Engineer: The target is a BON domain-containing protein from Vibrio: MSEQSFLCTYSVKTRDKSTYEEERQAQANADNIRRDIRNVDGWETIDGIETTITGSLYLSGTITQKRAVAKDTIKSKMREIVDEYDAYCDVDIECAFMVDGLGEIITFSI

The starting binder is a nanobody: QVQLVESGGGLVQAGGSLRLSCAASGSISNALVLGWYRQAPGKQRELVAAIFNNILTKYADSVKGRFTLSRDNAKNTVYLQMNSLKPEDTAVYYCNVVKPGEYWGQGTQVTVSS

Co-folded model of the target and the binder:
């Protein structure tokens, strides 16, 4: 198992809503999600850059296996944050991240 | 949808320079990632250079100090300035844009002769 650094950039956008009250709730959830992503234990922020975080992953196996585990790890953390606010219908999250030594940028959506 | 068209490839002698361009059909100012990949015959595609969140630029070790990634948001264009070219830089170069969705160009051939 090796320690490998990653850099992840992301976008949190609200989904369209029918009423002002629903739109305000979706925006509040999006704001809470953005804050919580930046506060994940073990993830680091970069001064002046709100939608980019860095961290470390502990991975083993082939590059293909490491890439799959890296994607599942980061995607699962993002999903946990959305779950905390029951916000599946409120936000769309797009992510792009790079793990040192693992080649191409990895993308996913929530 | 965003369409990407690469240009600027060609044949050049070792030590020469080329500038690749990637014209996008839509705005790139809010892209999560703008970048270039390359693939040589018989090899896996590799990242050459990428800019994250329009701020953080990463380069492959093999090209650091020789290649420069830049962008012109008004023209929706990404550039790769390639200096001090070597035969091992010979590859098809692909433009990549990640915004909502991921987009690839069809590639432009770069051939560096010794």
């Amino acid at each position: 198992m090796s320690e490998q650094s990653f850099l992840c950039t992301y976008s949190v956008k609200t989904r369209d809503k029918s009423t002002y009250e629903e739109e305000r709730q979706a925006q509040a959830n999006a704001d809470n999600i953005r804050r919580d992503i930046r506060n994940v234990d073990g993830w680091e922020t970069i001064d002046g850059i709100e939608t980019t975080i860095t961290g470390s992953l502990y991975l083993s196996g082939t590059i293909t296996q490491k890439r799959a585990v890296a994607k599942d790890t980061i995607k699962s953390k993002m999903r946990e944050i959305v779950d905390e606010y029951d916000a599946y219908c409120d936000v769309d999250i797009e992510c792009a991240f790079m793990v040192d030594g693992l080649g191409e940028i990895i993308t996913f959506s929530i | 949808q965003v369409q990407l068209v690469e240009s600027g490839g060609g044949l050049v002698q070792a030590g020469g320079s080329l500038r690749l361009s990637c014209a996008a059909s839509g705005s790139i100012s809010n892209a999560l990632v703008l970048g270039w990949y390359r693939q040589a015959p018989g090899k896996q595609r590799e990242l050459v250079a990428a800019i994250f969140n329009n701020i953080l630029t990463k380069y492959a070790d093999s090209v650091k100090g020789r290649f420069t990634l830049s962008r012109d948001n008004a023209k929706n264009t990404v550039y790769l300035q390639m200096n001090s070219l070597k035969p091992e830089d010979t590859a098809v170069y692909y433009c990549n844009v990640v915004k909502p969705g991921e987009y690839w160009g069809q590639g432009t051939q770069v051939t560096v002769s010794s």

Where do they meet?

Analyst: On target strands and adjoining loops. With each chain numbered sequentially, binder CDR1 lies against target Thr9, Tyr10, Glu94 and Ile105. CDR2 reaches Leu7, Met98 and the loop around Ile49, CDR3 meets Thr107, and the framework touches Met98, Glu104 and Ile105. Every structure and binding effect here is computed, not measured.

Engineer: Binder Val98 in CDR3 rests on target Thr107. Is the V98L mutant worth pursuing?

Analyst: No, it is predicted to bind far worse, with no reliable placement on the target. Leucine branches farther from the backbone than valine, which may fit poorly against this strand.

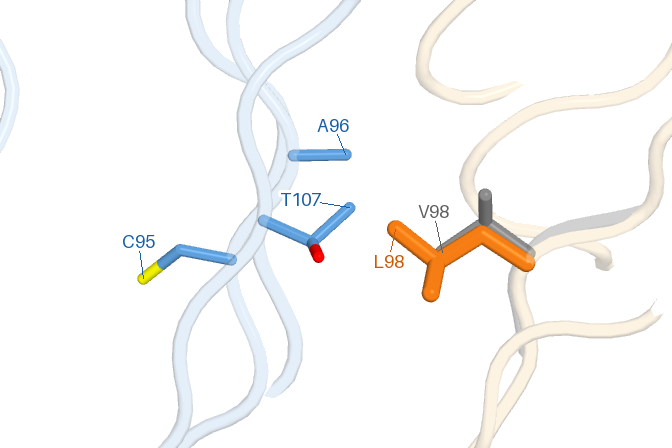
V98L overlaid on the earlier pose, with the old side chain gray, the new one orange, and target Cys95, Ala96 and Thr107 blue. Throughout, dashed lines are the polar contacts of just the one model drawn; some don't hold up in repeat predictions, and the text doesn't count them.

Engineer: Binder Asn53 in CDR2 touches target Ile49 and hydrogen-bonds to Thr51 and Thr52. What happens with N53R?

Analyst: Predicted binding decreases sharply, and the pose becomes uncertain. Arginine is probably too long to reproduce those hydrogen bonds.

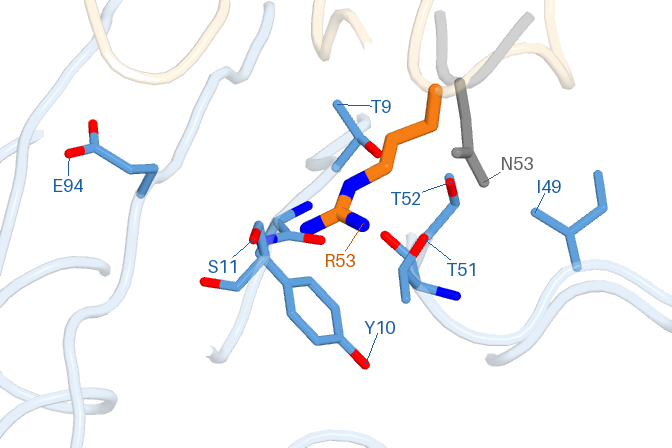
N53R overlaid on the earlier pose, near target Ile49, Thr51 and Thr52.

Engineer: Binder Asn30 in CDR1 has no stable contact. After N30D, is binding tighter or looser?

Analyst: Tighter, the prediction suggests, so N30D is carried forward. Aspartate makes no lasting contact either, so the contacts don't explain the gain.

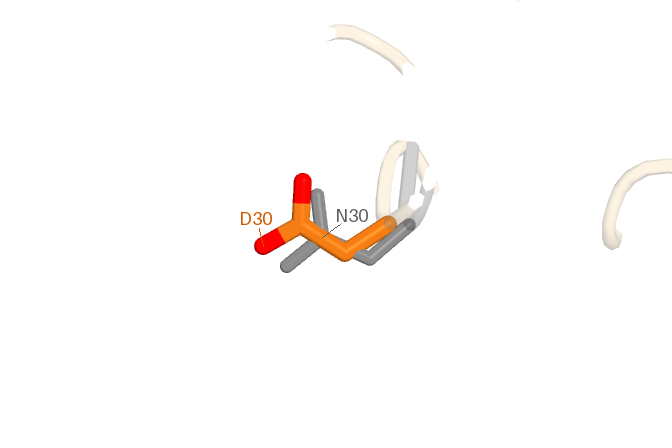
N30D, with no target residue close enough to draw.

Engineer: Binder Leu56 in CDR2 now leans on target Leu7. If the best design so far acquires L56D, which way does binding move?

Analyst: Steeply downward in the prediction, with no dependable pose. Placing a charge against a hydrophobic patch is likely costly.

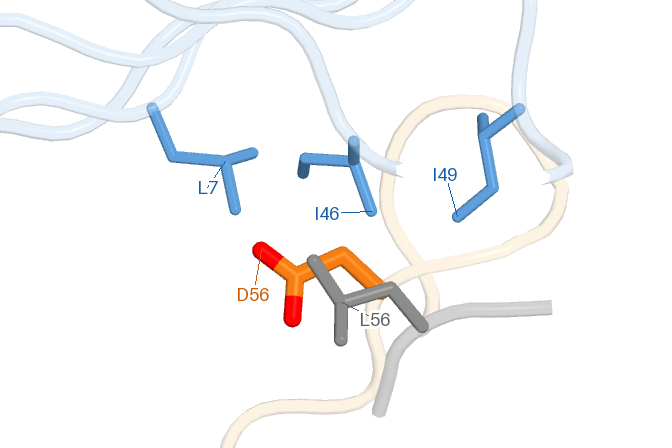
L56D overlaid on the earlier pose, near target Leu7, Ile46 and Ile49.

Engineer: Binder Pro100 in CDR3 just grazes target Lys13 and Glu94. Does P100E weaken binding?

Analyst: No, it strengthens predicted binding and is kept. Glu100 forms a salt bridge with Lys13, and the backbones of binder Glu100 and Gly101 hydrogen-bond to Glu94. Binder Leu32 also reaches target Cys95. Both the charge pairing and the backbone NH, which proline lacks, plausibly contribute.

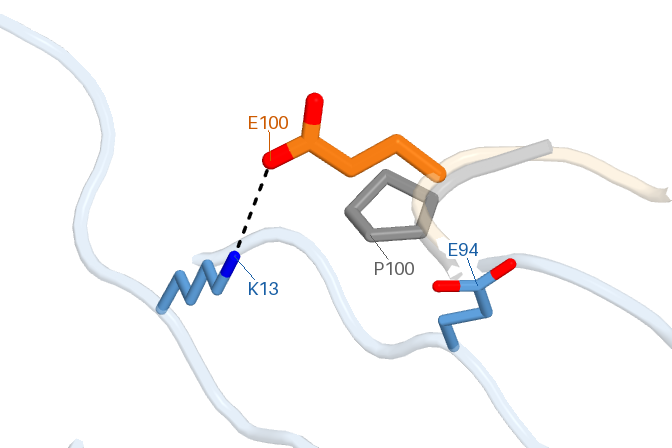
P100E beside target Lys13 and Glu94.

Engineer: Binder Leu32 in CDR1 nestles among target Thr9, Tyr10, Glu94 and Cys95. Would you expect L32P to help?

Analyst: No, it is expected to hinder engagement severely, and no convincing pose emerges. Proline probably fills less of that space and constrains the loop.

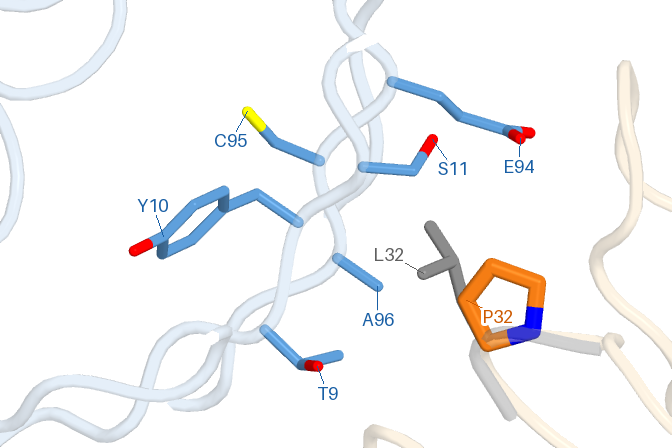
L32P overlaid on the earlier pose, near target Thr9, Tyr10, Glu94 and Cys95.

Engineer: Take that same leucine along with binder Ile55 in CDR2, which touches target Ile49. Is L32R with I55V worth pursuing?

Analyst: No, modelled binding is far worse and the placement is unresolved. Arginine may crowd the strands, or valine may cover Ile49 less well, but their effects can't be separated.

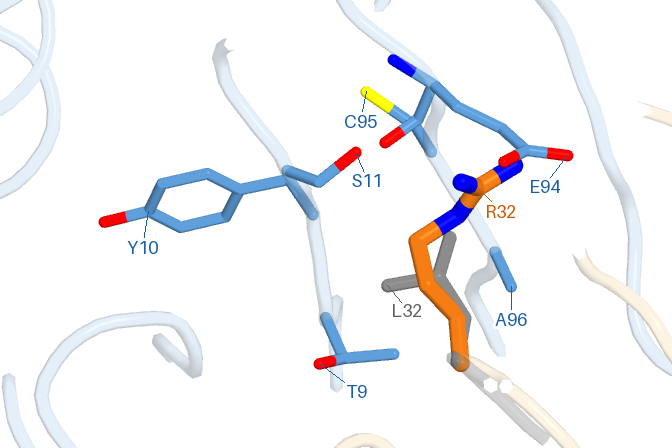
L32R overlaid on the earlier pose, near target Thr9, Tyr10, Glu94 and Cys95.

Engineer: Binder Val98 still sits on target Thr107. What happens if I introduce V98I?

Analyst: Predicted binding increases, making this the best design so far. Ile98 keeps Thr107 and adds target Ala96. Isoleucine retains valine's branch at the beta carbon, so it probably adds reach while preserving a fit that leucine loses.

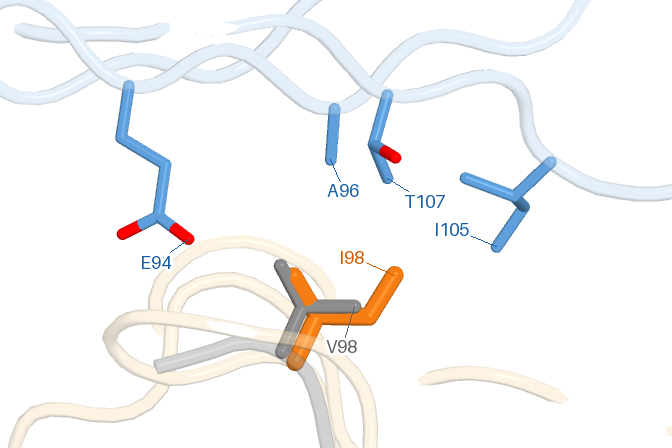
V98I beside target Glu94, Ala96, Ile105 and Thr107.

Engineer: Binder Phe52 in CDR2 spans target Leu7, Met98 and Ile105. After F52L, does the binder hold more or less tightly?

Analyst: Much less tightly, by the prediction. Leu52 keeps Met98 and picks up target Thr9, but loses Leu7 and Ile105. Binder Asn53 trades target Ile49 for a hydrogen bond to Thr9, and binder Ile98 leaves target Ala96. The broad aromatic ring seems to bridge this hydrophobic patch better.

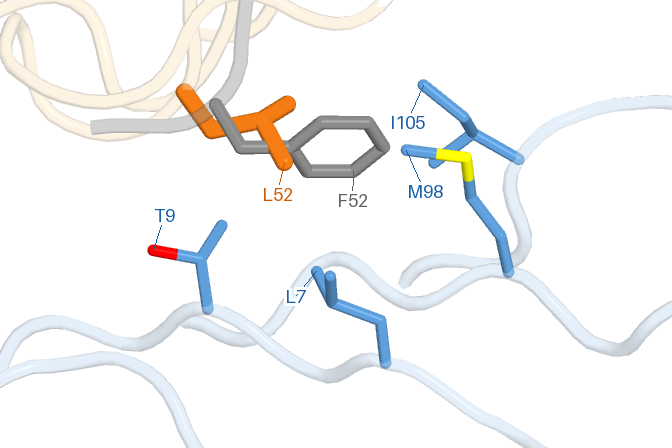
F52L beside target Leu7, Thr9, Met98 and Ile105.

Engineer: Binder Ile98 contacts target Ala96 and Thr107. Which direction would binding move with I98L?

Analyst: Far downward, as computed, with no trustworthy pose. These side chains are isomers, so the result points to branching rather than size, consistent with V98L.

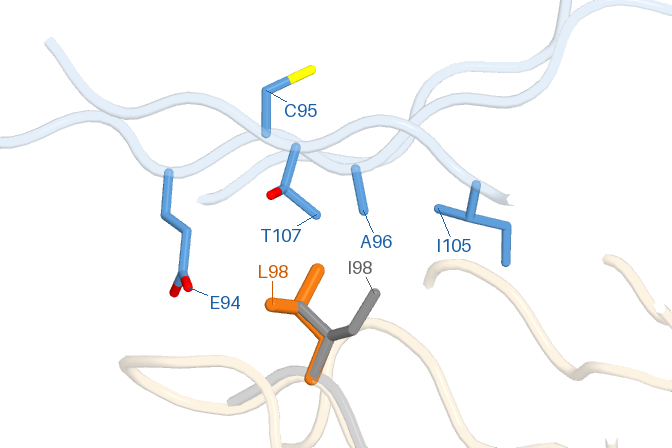
I98L overlaid on the earlier pose, near target Ala96, Ile105 and Thr107.

Engineer: In binder CDR2, Asn54 has no persistent contact and Leu56 touches target Leu7. Does N54G with L56I weaken binding?

Analyst: No, predicted binding strengthens, and both mutations are kept. Ile56 touches target Leu7, Ile49 and Thr52, while Gly54 has no regular partner. Binder Leu32 gains target Ala96, and binder Asn53 loses Ile49. Isoleucine may fit better, or glycine may ease the turn, but neither can be credited alone.

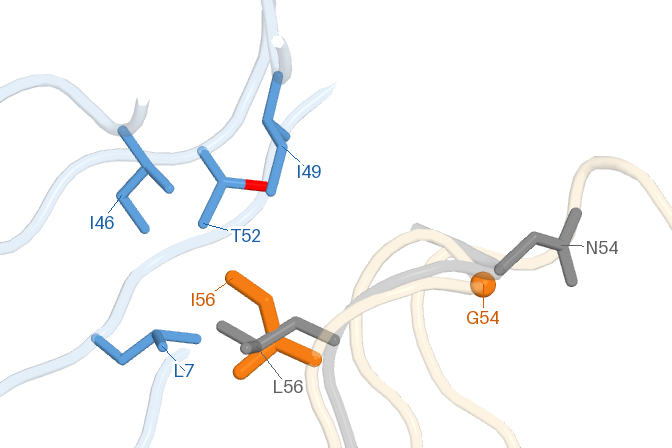
N54G and L56I with target Leu7, Ile46, Ile49 and Thr52.

Engineer: Binder Leu32 now contacts target Thr9, Tyr10, Glu94, Cys95 and Ala96. Would you expect L32Y to help?

Analyst: No, it is predicted to hinder binding greatly, leaving the pose in doubt. Tyrosine's ring is probably too bulky for this space.

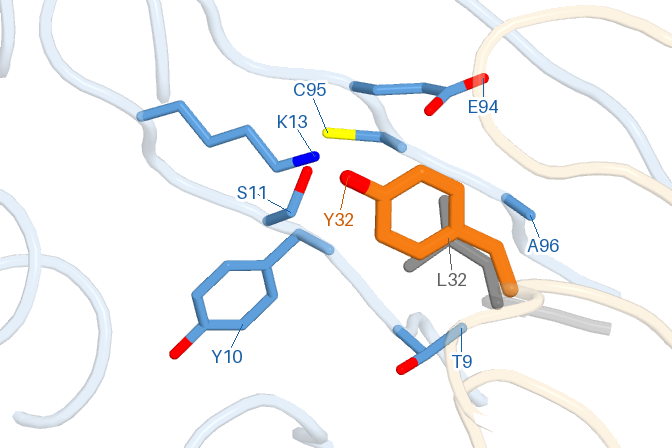
L32Y overlaid on the earlier pose, near target Thr9, Tyr10, Lys13 and Glu94.

Engineer: Binder Ile56 lies against target Leu7, Ile49 and Thr52. Is the I56M mutant worth pursuing?

Analyst: No, it is expected to bind worse. Met56 keeps Leu7 and Ile49 but exchanges Thr52 for target Ile46. Staying hydrophobic may explain why the loss is milder than with aspartate, though a flexible chain probably fits less snugly.

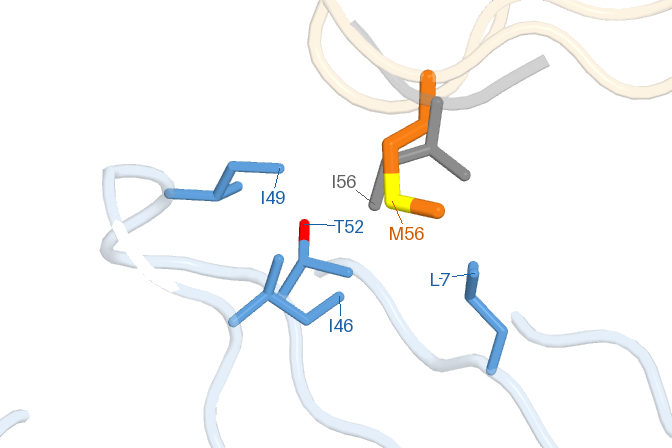
I56M beside target Leu7, Ile46, Ile49 and Thr52.

Engineer: Binder Ser29 in CDR1 has no consistent target contact. What happens with S29A?

Analyst: Predicted binding stays about level, so serine remains. Alanine has no firm contact either, suggesting the hydroxyl matters little.

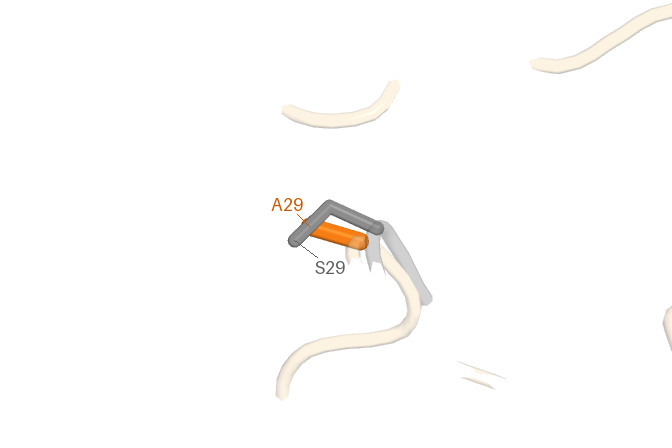
S29A, with no target residue close enough to draw.

Engineer: Binder Gly101 in CDR3 hydrogen-bonds through its backbone to target Glu94. After G101N, is binding tighter or looser?

Analyst: Apparently neither; modelled binding is about the same, and glycine stays. That bond disappears, as do binder Glu100's links to target Lys13 and Glu94. The contacts don't explain why this costs so little, which cautions against calling those bonds essential.

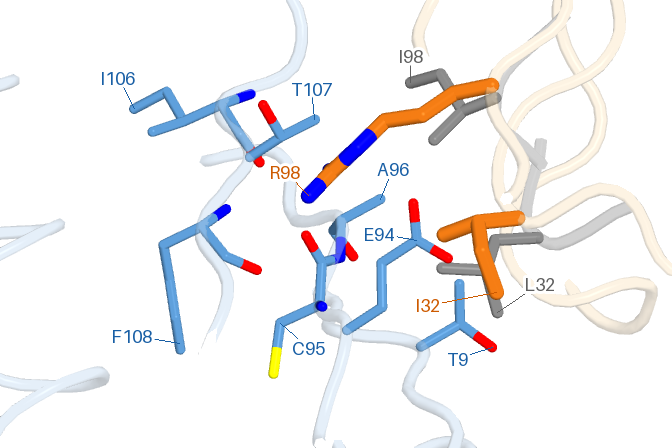
L32I and I98R overlaid on the earlier pose, near target Thr9, Glu94, Ala96 and Thr107.

Engineer: Binder Leu32 sits among target Thr9, Tyr10 and Glu94 through Ala96, while binder Ile98 touches Ala96, Ile105 and Thr107. Where would L32I with I98R move binding?

Analyst: Far downward in the prediction, with no settled pose. Arginine plausibly suits this largely nonpolar spot poorly, but L32I may share the blame.

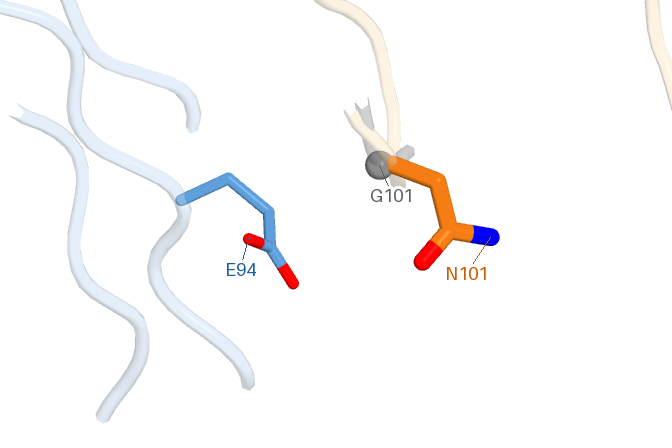
G101N beside target Glu94.

Engineer: Binder Leu32 has those same neighbours, and binder Glu100 bonds to target Lys13 and Glu94. Does L32I with E100I weaken binding?

Analyst: Yes, predicted binding is far weaker. Ile32 keeps leucine's contacts and adds target Ser11, but Ile100 loses the salt bridge and only brushes Glu94. Binder Gly101 loses its bond to Glu94, and binder Val33 leaves target Ile105. Binder Asp30 now pairs with Lys13 and binder Ile98 touches Glu94, apparently without compensating. Since G101N tolerates similar polar losses, altered packing may matter, but neither mutation is isolated.

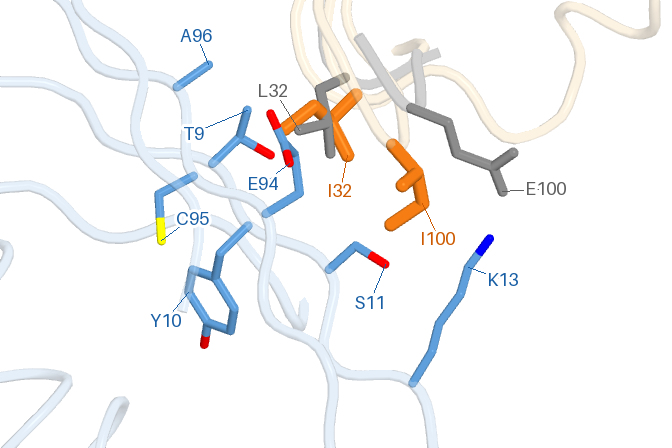
L32I and E100I with target Thr9, Ser11, Lys13 and Glu94.

Engineer: Which design is best overall?

Analyst: The one carrying N30D, N54G, L56I, V98I and P100E, which has a confidently modelled interface and is predicted to bind far better than the start: QVQLVESGGGLVQAGGSLRLSCAASGSISDALVLGWYRQAPGKQRELVAAIFNGIITKYADSVKGRFTLSRDNAKNTVYLQMNSLKPEDTAVYYCNVIKEGEYWGQGTQVTVSS

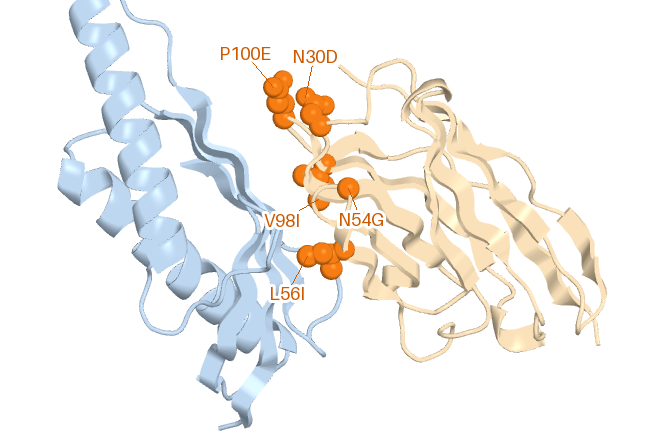
The final complex, with the target pale blue, the binder pale orange and the changed side chains as orange spheres.

Engineer: What does this target want from a binder?

Analyst: The predictions favor closely fitted hydrophobic side chains: binder Leu32 against target Thr9, Tyr10 and Glu94 through Ala96, and an aromatic Phe52 across target Leu7, Met98 and Ile105. They favor beta-branched isoleucine at binder position 98, over target Ala96 and Thr107, and at 56, together with Gly54, beside target Leu7 and Ile49.

Around that core, they favor a short polar binder Asn53 for target Thr51 and Thr52, binder Glu100 facing target Lys13, and binder Asp30 for reasons that remain unclear. Framework Tyr37, Arg45 and Leu47 also meet the target, with Arg45 paired to target Glu104, though no mutant tests them.

They disfavor proline or tyrosine at binder position 32, leucine at 52 or 98, arginine at 53, and aspartate or methionine at 56. Every double mutant that replaces Leu32 also fares badly. Side-chain shape appears to count as much as hydrophobicity here.